User: The target is an alkaline-shock protein from an unclassified Candidatus Epulonipiscium, possibly just one domain of it.

Target sequence: MQRIANEQGDIEINEDVIASICGICAGECYGIVGMASRNVKDGIVKLLLRDNVTKGIAVKPNGDHIDIDFHIIVEYGTKISAVTDNLMHTIRYKLKEMLDLKVGTIKIFVEGVRVSY

Starting nanobody, numbered sequentially along the chain: QVQLQESGGGLVQAGGSLRLSCAASGNTDSIFLTGWYRQAPGKEREFVASILVTGGTNYADSVKGRFTISRDNAKNTVYLQMNSLKPEDTAVYYCAVYTVEGPFPYRTKSYWGQGTQVTVSS

Modelled complex:
């Protein structure tokens, strides 16, 4: 549980709640197959299932805002920069609207590309 | 579509308590987050508290330790227990739900109540 400051004082952050919301909102973004993890030892990337999607999302307090890392798998044939730009805009908008959270840096790690079925 | 009915607002002395209720009806199965927000005259709407469908909660620092959000899944109702109320808690309190709708790509949508007045006198 972390704290950040805003205009009304500090907001107590539950990082798992925020990561859960981020995972749900990322599903709104065209071109994202889902969240991913990369095994440190062998480098194998896996698509995270529903209960584990937050393992692909890191929420880090930073002063009066939060920084967020996303690890994603994208759909083949999409323009990656368009996918990542849309994810960033969507997340900033939704967290401001839902939780009044100020988002600083969003880093997006494209861990894999999936051919659509 | 979801309809929300807020209740429980009113006038209370500083130090007192109120319990707000937000009853959801309609297509409630798609709700993933319910939140309480408030707006005092001349100020922007601000976040108060939220609860995930899975139970995780988040609070504004200004209300932590005084307010508790909870959910009764059987009644599709979310509560905000407000204790140790202060005059600065005076505001219109809004309930909102956030849904995930449609097939992929999803849309997150919000549905808002009409608001309930809470007035805390000195």
């Amino acid at each position: 549980m972390q704290r950040i400051a805003n205009e009304q004082g500090d907001i107590e952050i539950n990082e798992d709640v925020i990561a859960s919301i981020c995972g749900i909102c990322a599903g709104e973004c065209y071109g994202i197959v889902g969240m991913a993890s990369r095994n440190v030892k062998d480098g194998i990337v896996k698509l995270l299932l529903r209960d584990n999607v937050t393992k692909g999302i890191a929420v880090k307090p930073n002063g009066d805002h939060i920084d967020i890392d996303f690890h994603i798998i994208v759909e083949y044939g999409t323009k990656i920069s368009a996918v990542t730009d849309n994810l960033m805009h969507t997340i900033r908008y939704k967290l401001k609207e839902m939780l009044d959270l100020k988002v600083g840096t969003i880093k997006i790690f494209v861990e894999g590309v999936r051919v659509s079925y | 579509q979801v309809q929300l009915q807020e209740s429980g607002g009113g006038l209370v002395q500083a130090g007192g308590s109120l319990r707000l209720s937000c009853a959801a009806s309609g297509n409630t199965d798609s709700i993933f987050l319910t939140g309480w927000y408030r707006q005092a005259p001349g100020k922007e709407r601000e976040f108060v508290a939220s609860i995930l469908v899975t139970g995780g909660t988040n609070y504004a620092d200004s209300v932590k330790g005084r307010f508790t959000i909870s959910r009764d899944n059987a009644k599709n109702t979310v509560y905000l227990q407000m204790n140790s109320l202060k005059p600065e808690d005076t505001a219109v309190y809004y309930c909102a739900v956030y849904t995930v709708e449609g097939p992929f790509p999803y849309r997150t949508k919000s549905y808002w109540g009409q608001g309930t007045q809470v007035t805390v006198s000195s």

The structures are computed, and so is every verdict on whether a change strengthens, weakens or maintains binding; none is measured.

What does Y98K in the nanobody's CDR3 do?

Expert: It is predicted to diminish binding sharply. Tyr98 lies against the target's Met98 and hydrogen-bonds to the backbone of its Glu97, whereas the lysine mutant has no reliable docked structure. A flexible, charged chain is probably a poor replacement for a ring on this nonpolar spot.

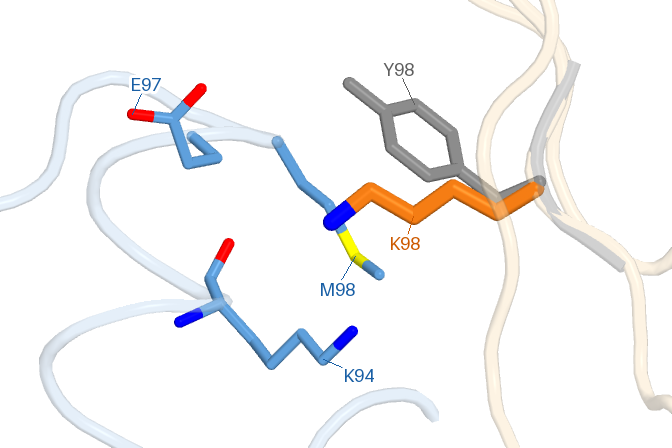
Y98K overlaid on the earlier pose by target Lys94, Glu97 and Met98, with the old side chain gray, the new one orange and target residues blue. Only one of the repeated predictions is pictured each time, with dashes for its possible hydrogen bonds; the text counts only contacts that most of the models share.

User: What about F104W with R107K, both in CDR3?

Expert: This mutant outperforms the start in silico and becomes the working design. Phe104 only grazes target Gly27 and Ile32. The larger tryptophan rests on both, reaches Val33 and Gly34, and hydrogen-bonds to the Ile32 backbone. Arg107 just brushes target Glu28, and Lys107 makes no lasting contact. The contacts point to the tryptophan, though this pair cannot separate the two substitutions.

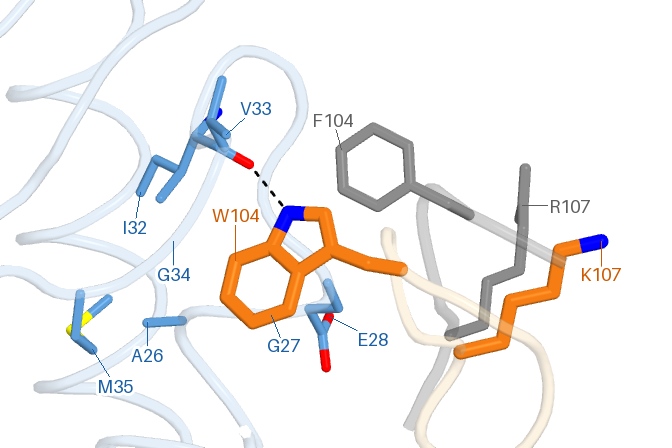
F104W and R107K near target Gly27, Glu28, Ile32, Val33 and Gly34.

User: And Y98V on that working design?

Expert: Expect a much weaker binder. Tyr98 covers target Glu97 and Met98, and with valine the complex cannot be placed confidently. Valine is nonpolar but presumably too short to fill the same space.

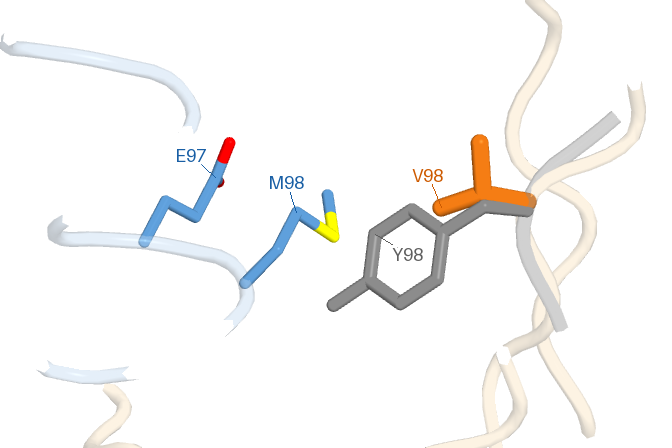
Y98V overlaid on the earlier pose beside target Glu97 and Met98.

User: How does P105K in CDR3 fare?

Expert: It underperforms badly in silico. Pro105 hardly meets target Gly27 and Glu28, and lysine finds no stable partner. The pose shifts, separating binder Trp104 from target Ile32 and binder Tyr37 from target Met98. Proline's rigid ring may hold the loop in shape.

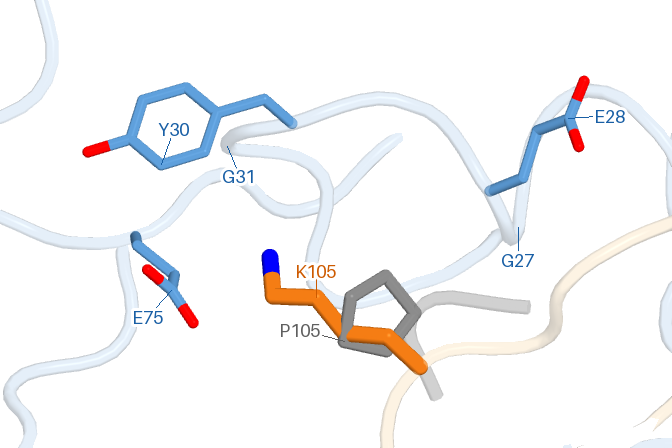
P105K near target Gly27, Glu28, Tyr30 and Gly31.

User: What if CDR3 takes W104R and Y106L together?

Expert: Predicted binding is about unchanged, so neither is kept. Arg104 only skims the patch that tryptophan covers and loses the hydrogen bond to target Ile32. Leu106 gives up tyrosine's packing on target Ile24 and Glu28 but retains the backbone-to-backbone bond with Gly27, which needs no particular side chain. The contacts don't explain why the losses cost so little.

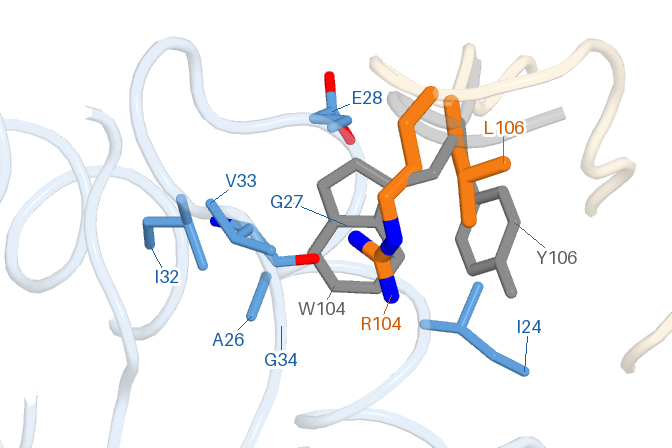
W104R and Y106L by target Ile24, Gly27, Glu28, Ile32 and Val33.

User: And L33Y in CDR1 with W104Y?

Expert: The pair is expected to hurt greatly. Leu33 nestles against target Ile21 and Met98, and Trp104 against the stretch around Ile32, but the mutant yields no trustworthy pose. Since position 104 tolerates arginine in the previous mutant, crowding by Tyr33 is a plausible, unproven cause.

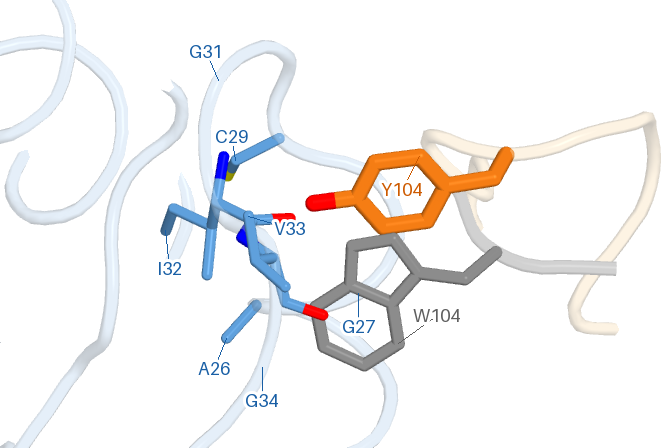
W104Y overlaid on the earlier pose near target Gly27, Ile32, Val33 and Gly34.

User: What happens with L52Q and T57Y in CDR2?

Expert: Binding is predicted to fall steeply. Leu52 sits on target Val17, while Thr57 lightly touches Asn14 and Val17. The mutant has no convincing docking. Either a polar amide on that nonpolar contact or a bulky ring beside it could be responsible.

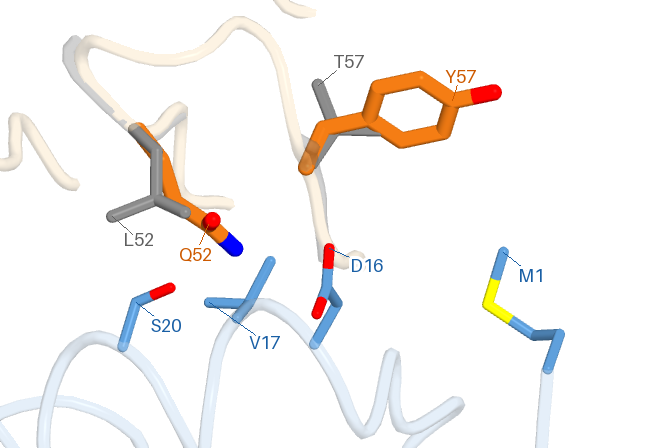
L52Q and T57Y overlaid on the earlier pose near target Asp16, Val17 and Ser20.

User: What does V53P in CDR2 do?

Expert: It is predicted to boost binding and joins the working design. Neither valine nor proline keeps a contact with the target, although the pose shifts. Direct contacts therefore don't explain the gain; proline may restrict the loop to a useful shape.

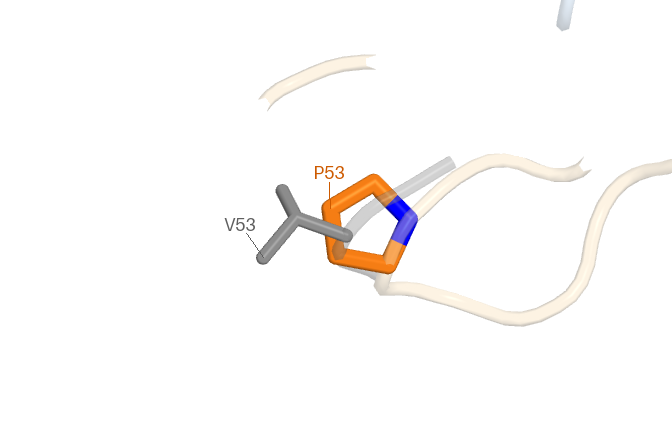
V53P, with no target residue close enough to draw.

User: How about L33N with Y98H?

Expert: That mutant is expected to be a far weaker binder. Leu33 and Tyr98 both press on target Met98, with Leu33 also on Ile21. The mutant docks differently, with Asn33 hydrogen-bonded to the backbone of target Glu111 and His98 against Ile44. Making both positions more polar probably undermines the original hydrophobic fit.

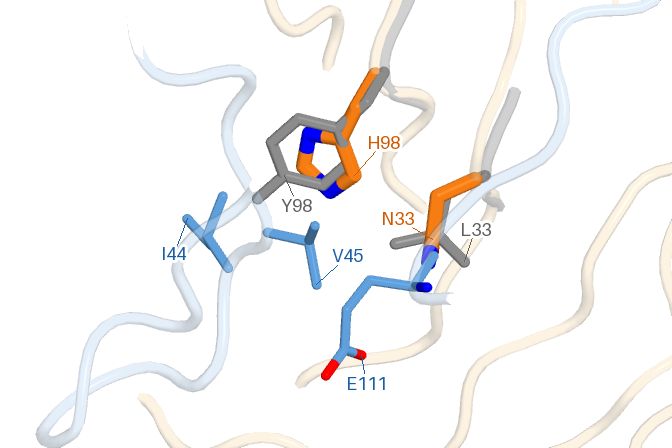
L33N and Y98H near target Ile44, Val45 and Glu111, with the old binder overlaid on the new pose.

User: And P103K with T108N in CDR3?

Expert: They underperform by a wide margin in silico, leaving no dependable pose. Pro103 has no regular target contact, but Thr108 hydrogen-bonds to target Glu28 and Lys94. Asparagine may not match that geometry, or losing proline may loosen the loop.

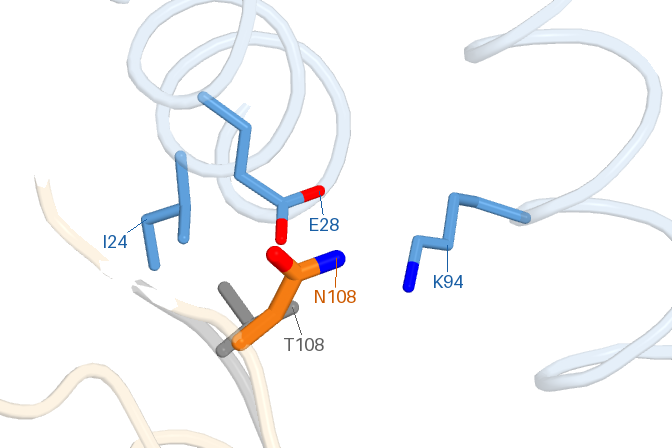
T108N overlaid on the earlier pose by target Ile24, Glu28 and Lys94.

User: What about Y98F with P103W?

Expert: This is expected to hurt. Phe98 preserves the packing on target Met98 and also touches Glu97, while position 103 stays clear of the target. The contacts show no obvious cause; the missing tyrosine hydroxyl or the missing proline could matter.

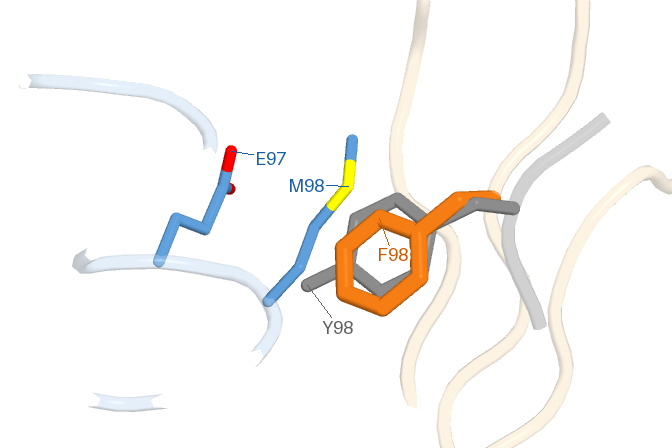
Y98F beside target Glu97 and Met98.

User: How does Y98K behave now that the working design has changed?

Expert: Again, predicted binding drops heavily. Tyr98 still leans on target Met98, and lysine again leaves the docking uncertain. The substitutions adopted elsewhere do not appear to relieve the need for that fit.

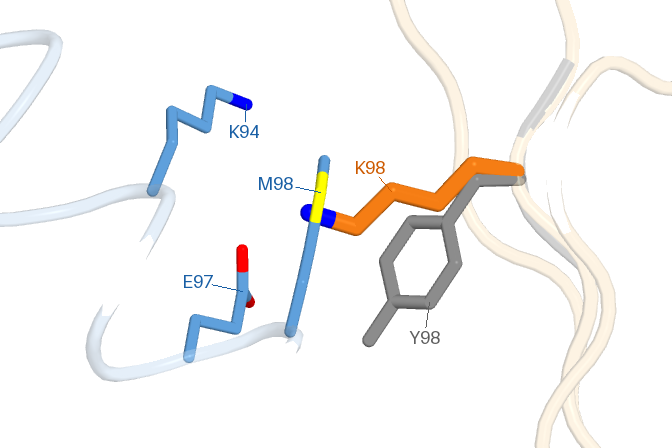
Y98K overlaid on the working design's pose by target Lys94, Glu97 and Met98.

User: What comes of S50V in CDR2 with T108R?

Expert: The mutant underperforms in silico. Val50 turns a faint contact with target Leu99 into packing. Arg108 replaces threonine's hydrogen bonds with a salt bridge to target Glu28, but brings its positive charge close to Lys94. Binder Phe47 gains a backbone bond to target Asp100, while binder Phe32 and Leu33 both lose target Met98. Repulsion and lost packing may outweigh the gains.

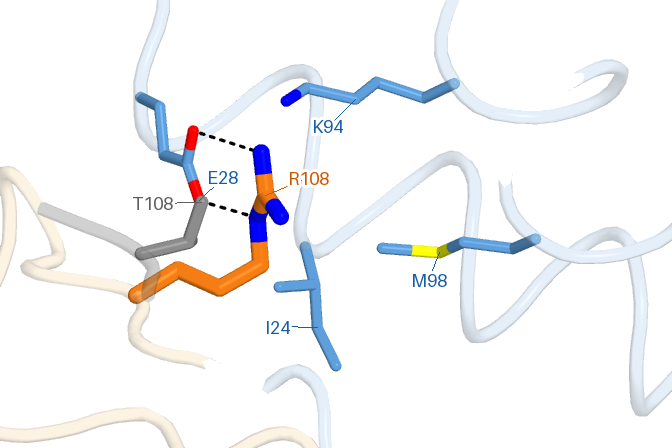
T108R among target Ile24, Glu28, Lys94 and Met98.

User: And G56S with Y59N in CDR2?

Expert: Predicted binding holds level, and the working design stays. Position 56 remains at the fringe of target Val17. Unlike Tyr59, Asn59 pairs its backbone with target Glu12. Binder Asp61 gains a salt bridge to target Arg3 and a backbone bond to Asp10, but also nears Asp10's like charge, so the effects may cancel.

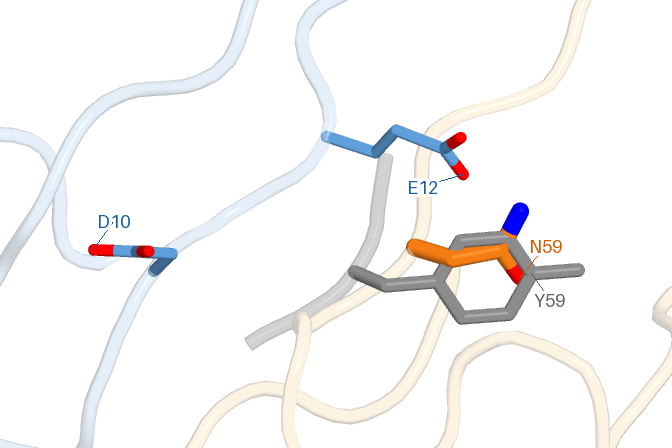
Y59N next to target Asp10 and Glu12.

User: What does reverting with K107R do?

Expert: It performs about equally in silico and is not kept. Both residues merely brush target Glu28, though binder Trp104 now also reaches target Leu49. This suggests that the earlier paired gain comes mainly from F104W.

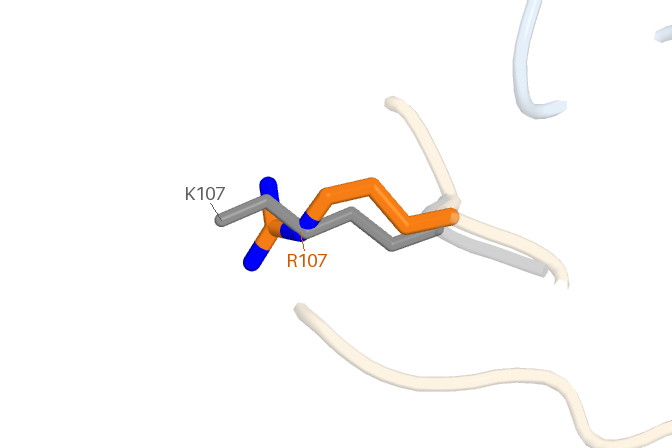
K107R, with no target residue near enough to draw.

User: How about Y59L with Y98M?

Expert: Together they are predicted to diminish binding severely. Position 59 has no persistent contact either way. The binder's new methionine still meets target Met98, but the pose shifts: binder Phe32 trades target Met98 for Ile21, and binder Thr108 loses its bond to target Lys94. A flexible chain may brace the interface less well than tyrosine, though Y59L could contribute.

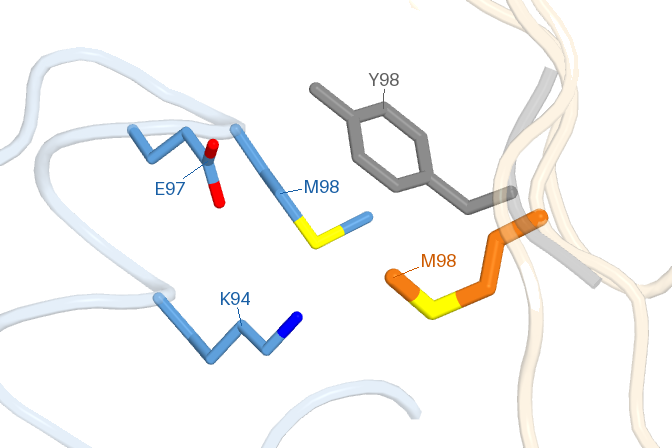
Y98M by target Lys94, Glu97 and Met98.

User: And V100I in CDR3?

Expert: No real change in binding is expected, so valine stays. Both branched side chains rest on target Ile24. Binder Tyr106 and Thr108 gain hydrogen bonds to target Ile24 and Lys94 respectively, while binder Trp104 loses its packing on target Ile32, apparently an even trade.

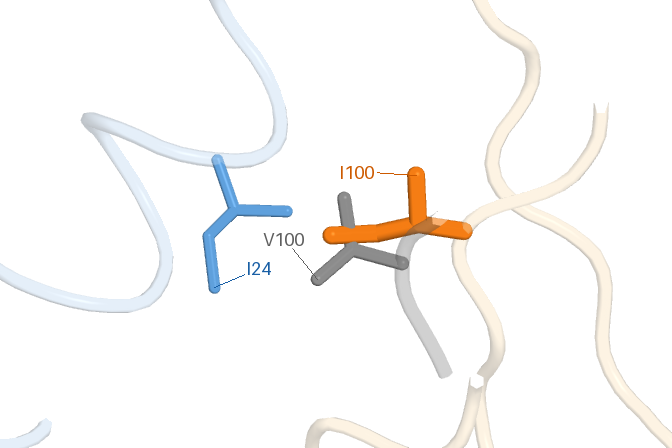
V100I against target Ile24.

User: What does N58A in CDR2 do?

Expert: It is expected to give a stronger binder and is carried forward. Asn58 loosely touches target Glu12, Ile13, Asn14, Val17 and Leu99, whereas alanine settles onto Ile13. Binder Phe32, Phe47 and Leu52 gain contacts with target Ile21, Asp100 and Asp16 respectively, though binder Thr108 loses its bond to target Lys94. A small nonpolar group probably lets the surfaces sit closer.

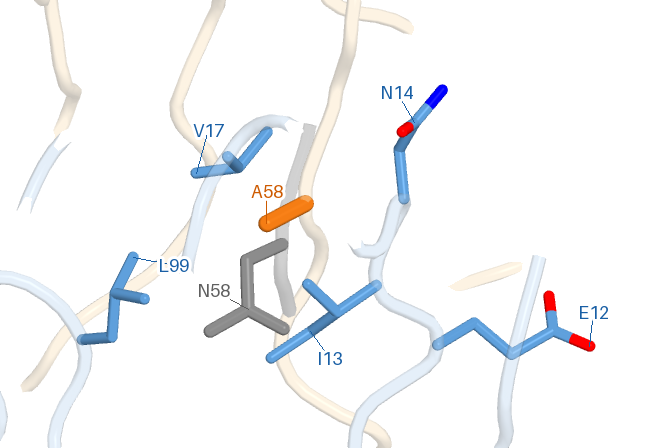
N58A among target Glu12, Ile13, Asn14, Val17 and Leu99.

User: And A58E at the same position?

Expert: It is predicted to diminish binding drastically. Alanine's contact with target Ile13 gives way to a complex with no credible pose. Glutamate likely pushes bulk and charge into a tight, largely nonpolar space, with target Glu12 nearby.

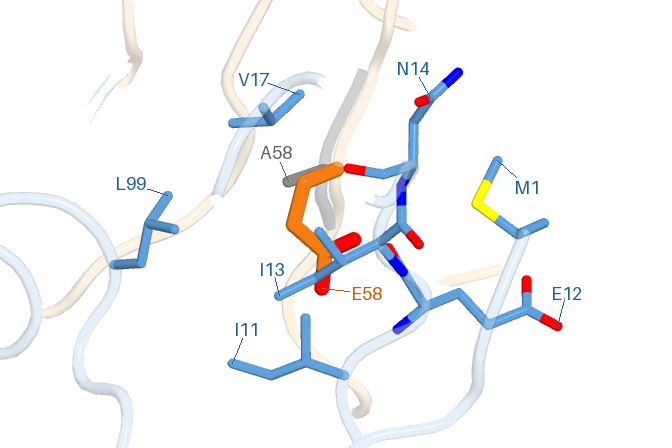
A58E overlaid on the earlier pose near target Glu12, Ile13, Val17 and Leu99.

User: Which design comes out best overall, and what does this target want?

Expert: The best carries V53P, N58A, F104W and R107K. It far outperforms the start in silico, with a confidently modelled interface.

Final sequence: QVQLQESGGGLVQAGGSLRLSCAASGNTDSIFLTGWYRQAPGKEREFVASILPTGGTAYADSVKGRFTISRDNAKNTVYLQMNSLKPEDTAVYYCAVYTVEGPWPYKTKSYWGQGTQVTVSS

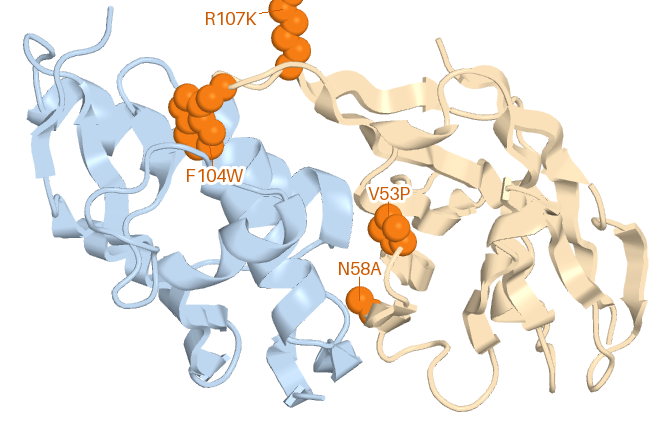
The whole final complex, with the target pale blue, the binder pale orange and side chains that differ from the start as orange spheres.

The predictions favor hydrophobic cover for the target's helices. Binder Phe32, Leu33, Tyr37 and Tyr98 surround target Met98, while binder Phe47 covers target Leu99 and binder Leu52 covers target Val17. Tyr98 has the strongest support, since every mutant replacing it underperforms. Valine or isoleucine at binder position 100 suits target Ile24.

In CDR2, the predictions favor a small nonpolar residue at 58 against target Ile13, where the flanking binder Thr57 and Tyr59 pair their backbones with target Asn14 and Glu12. In CDR3, they favor tryptophan over phenylalanine at 104, although arginine is tolerated alongside Leu106. Binder position 106 supplies a backbone bond to target Gly27, and Thr108 offers a compact hydrogen-bonding partner for target Glu28. Position 107 takes lysine or arginine. Prolines at 53 and 105 are favored despite little direct contact, probably for loop shape.

The substitutions to avoid, as modelled, are charged or short side chains at binder position 98, glutamate at 58 and lysine at 105. Replacing Leu33, Leu52, Pro103 or Thr108 also looks risky, though that evidence comes only from paired substitutions.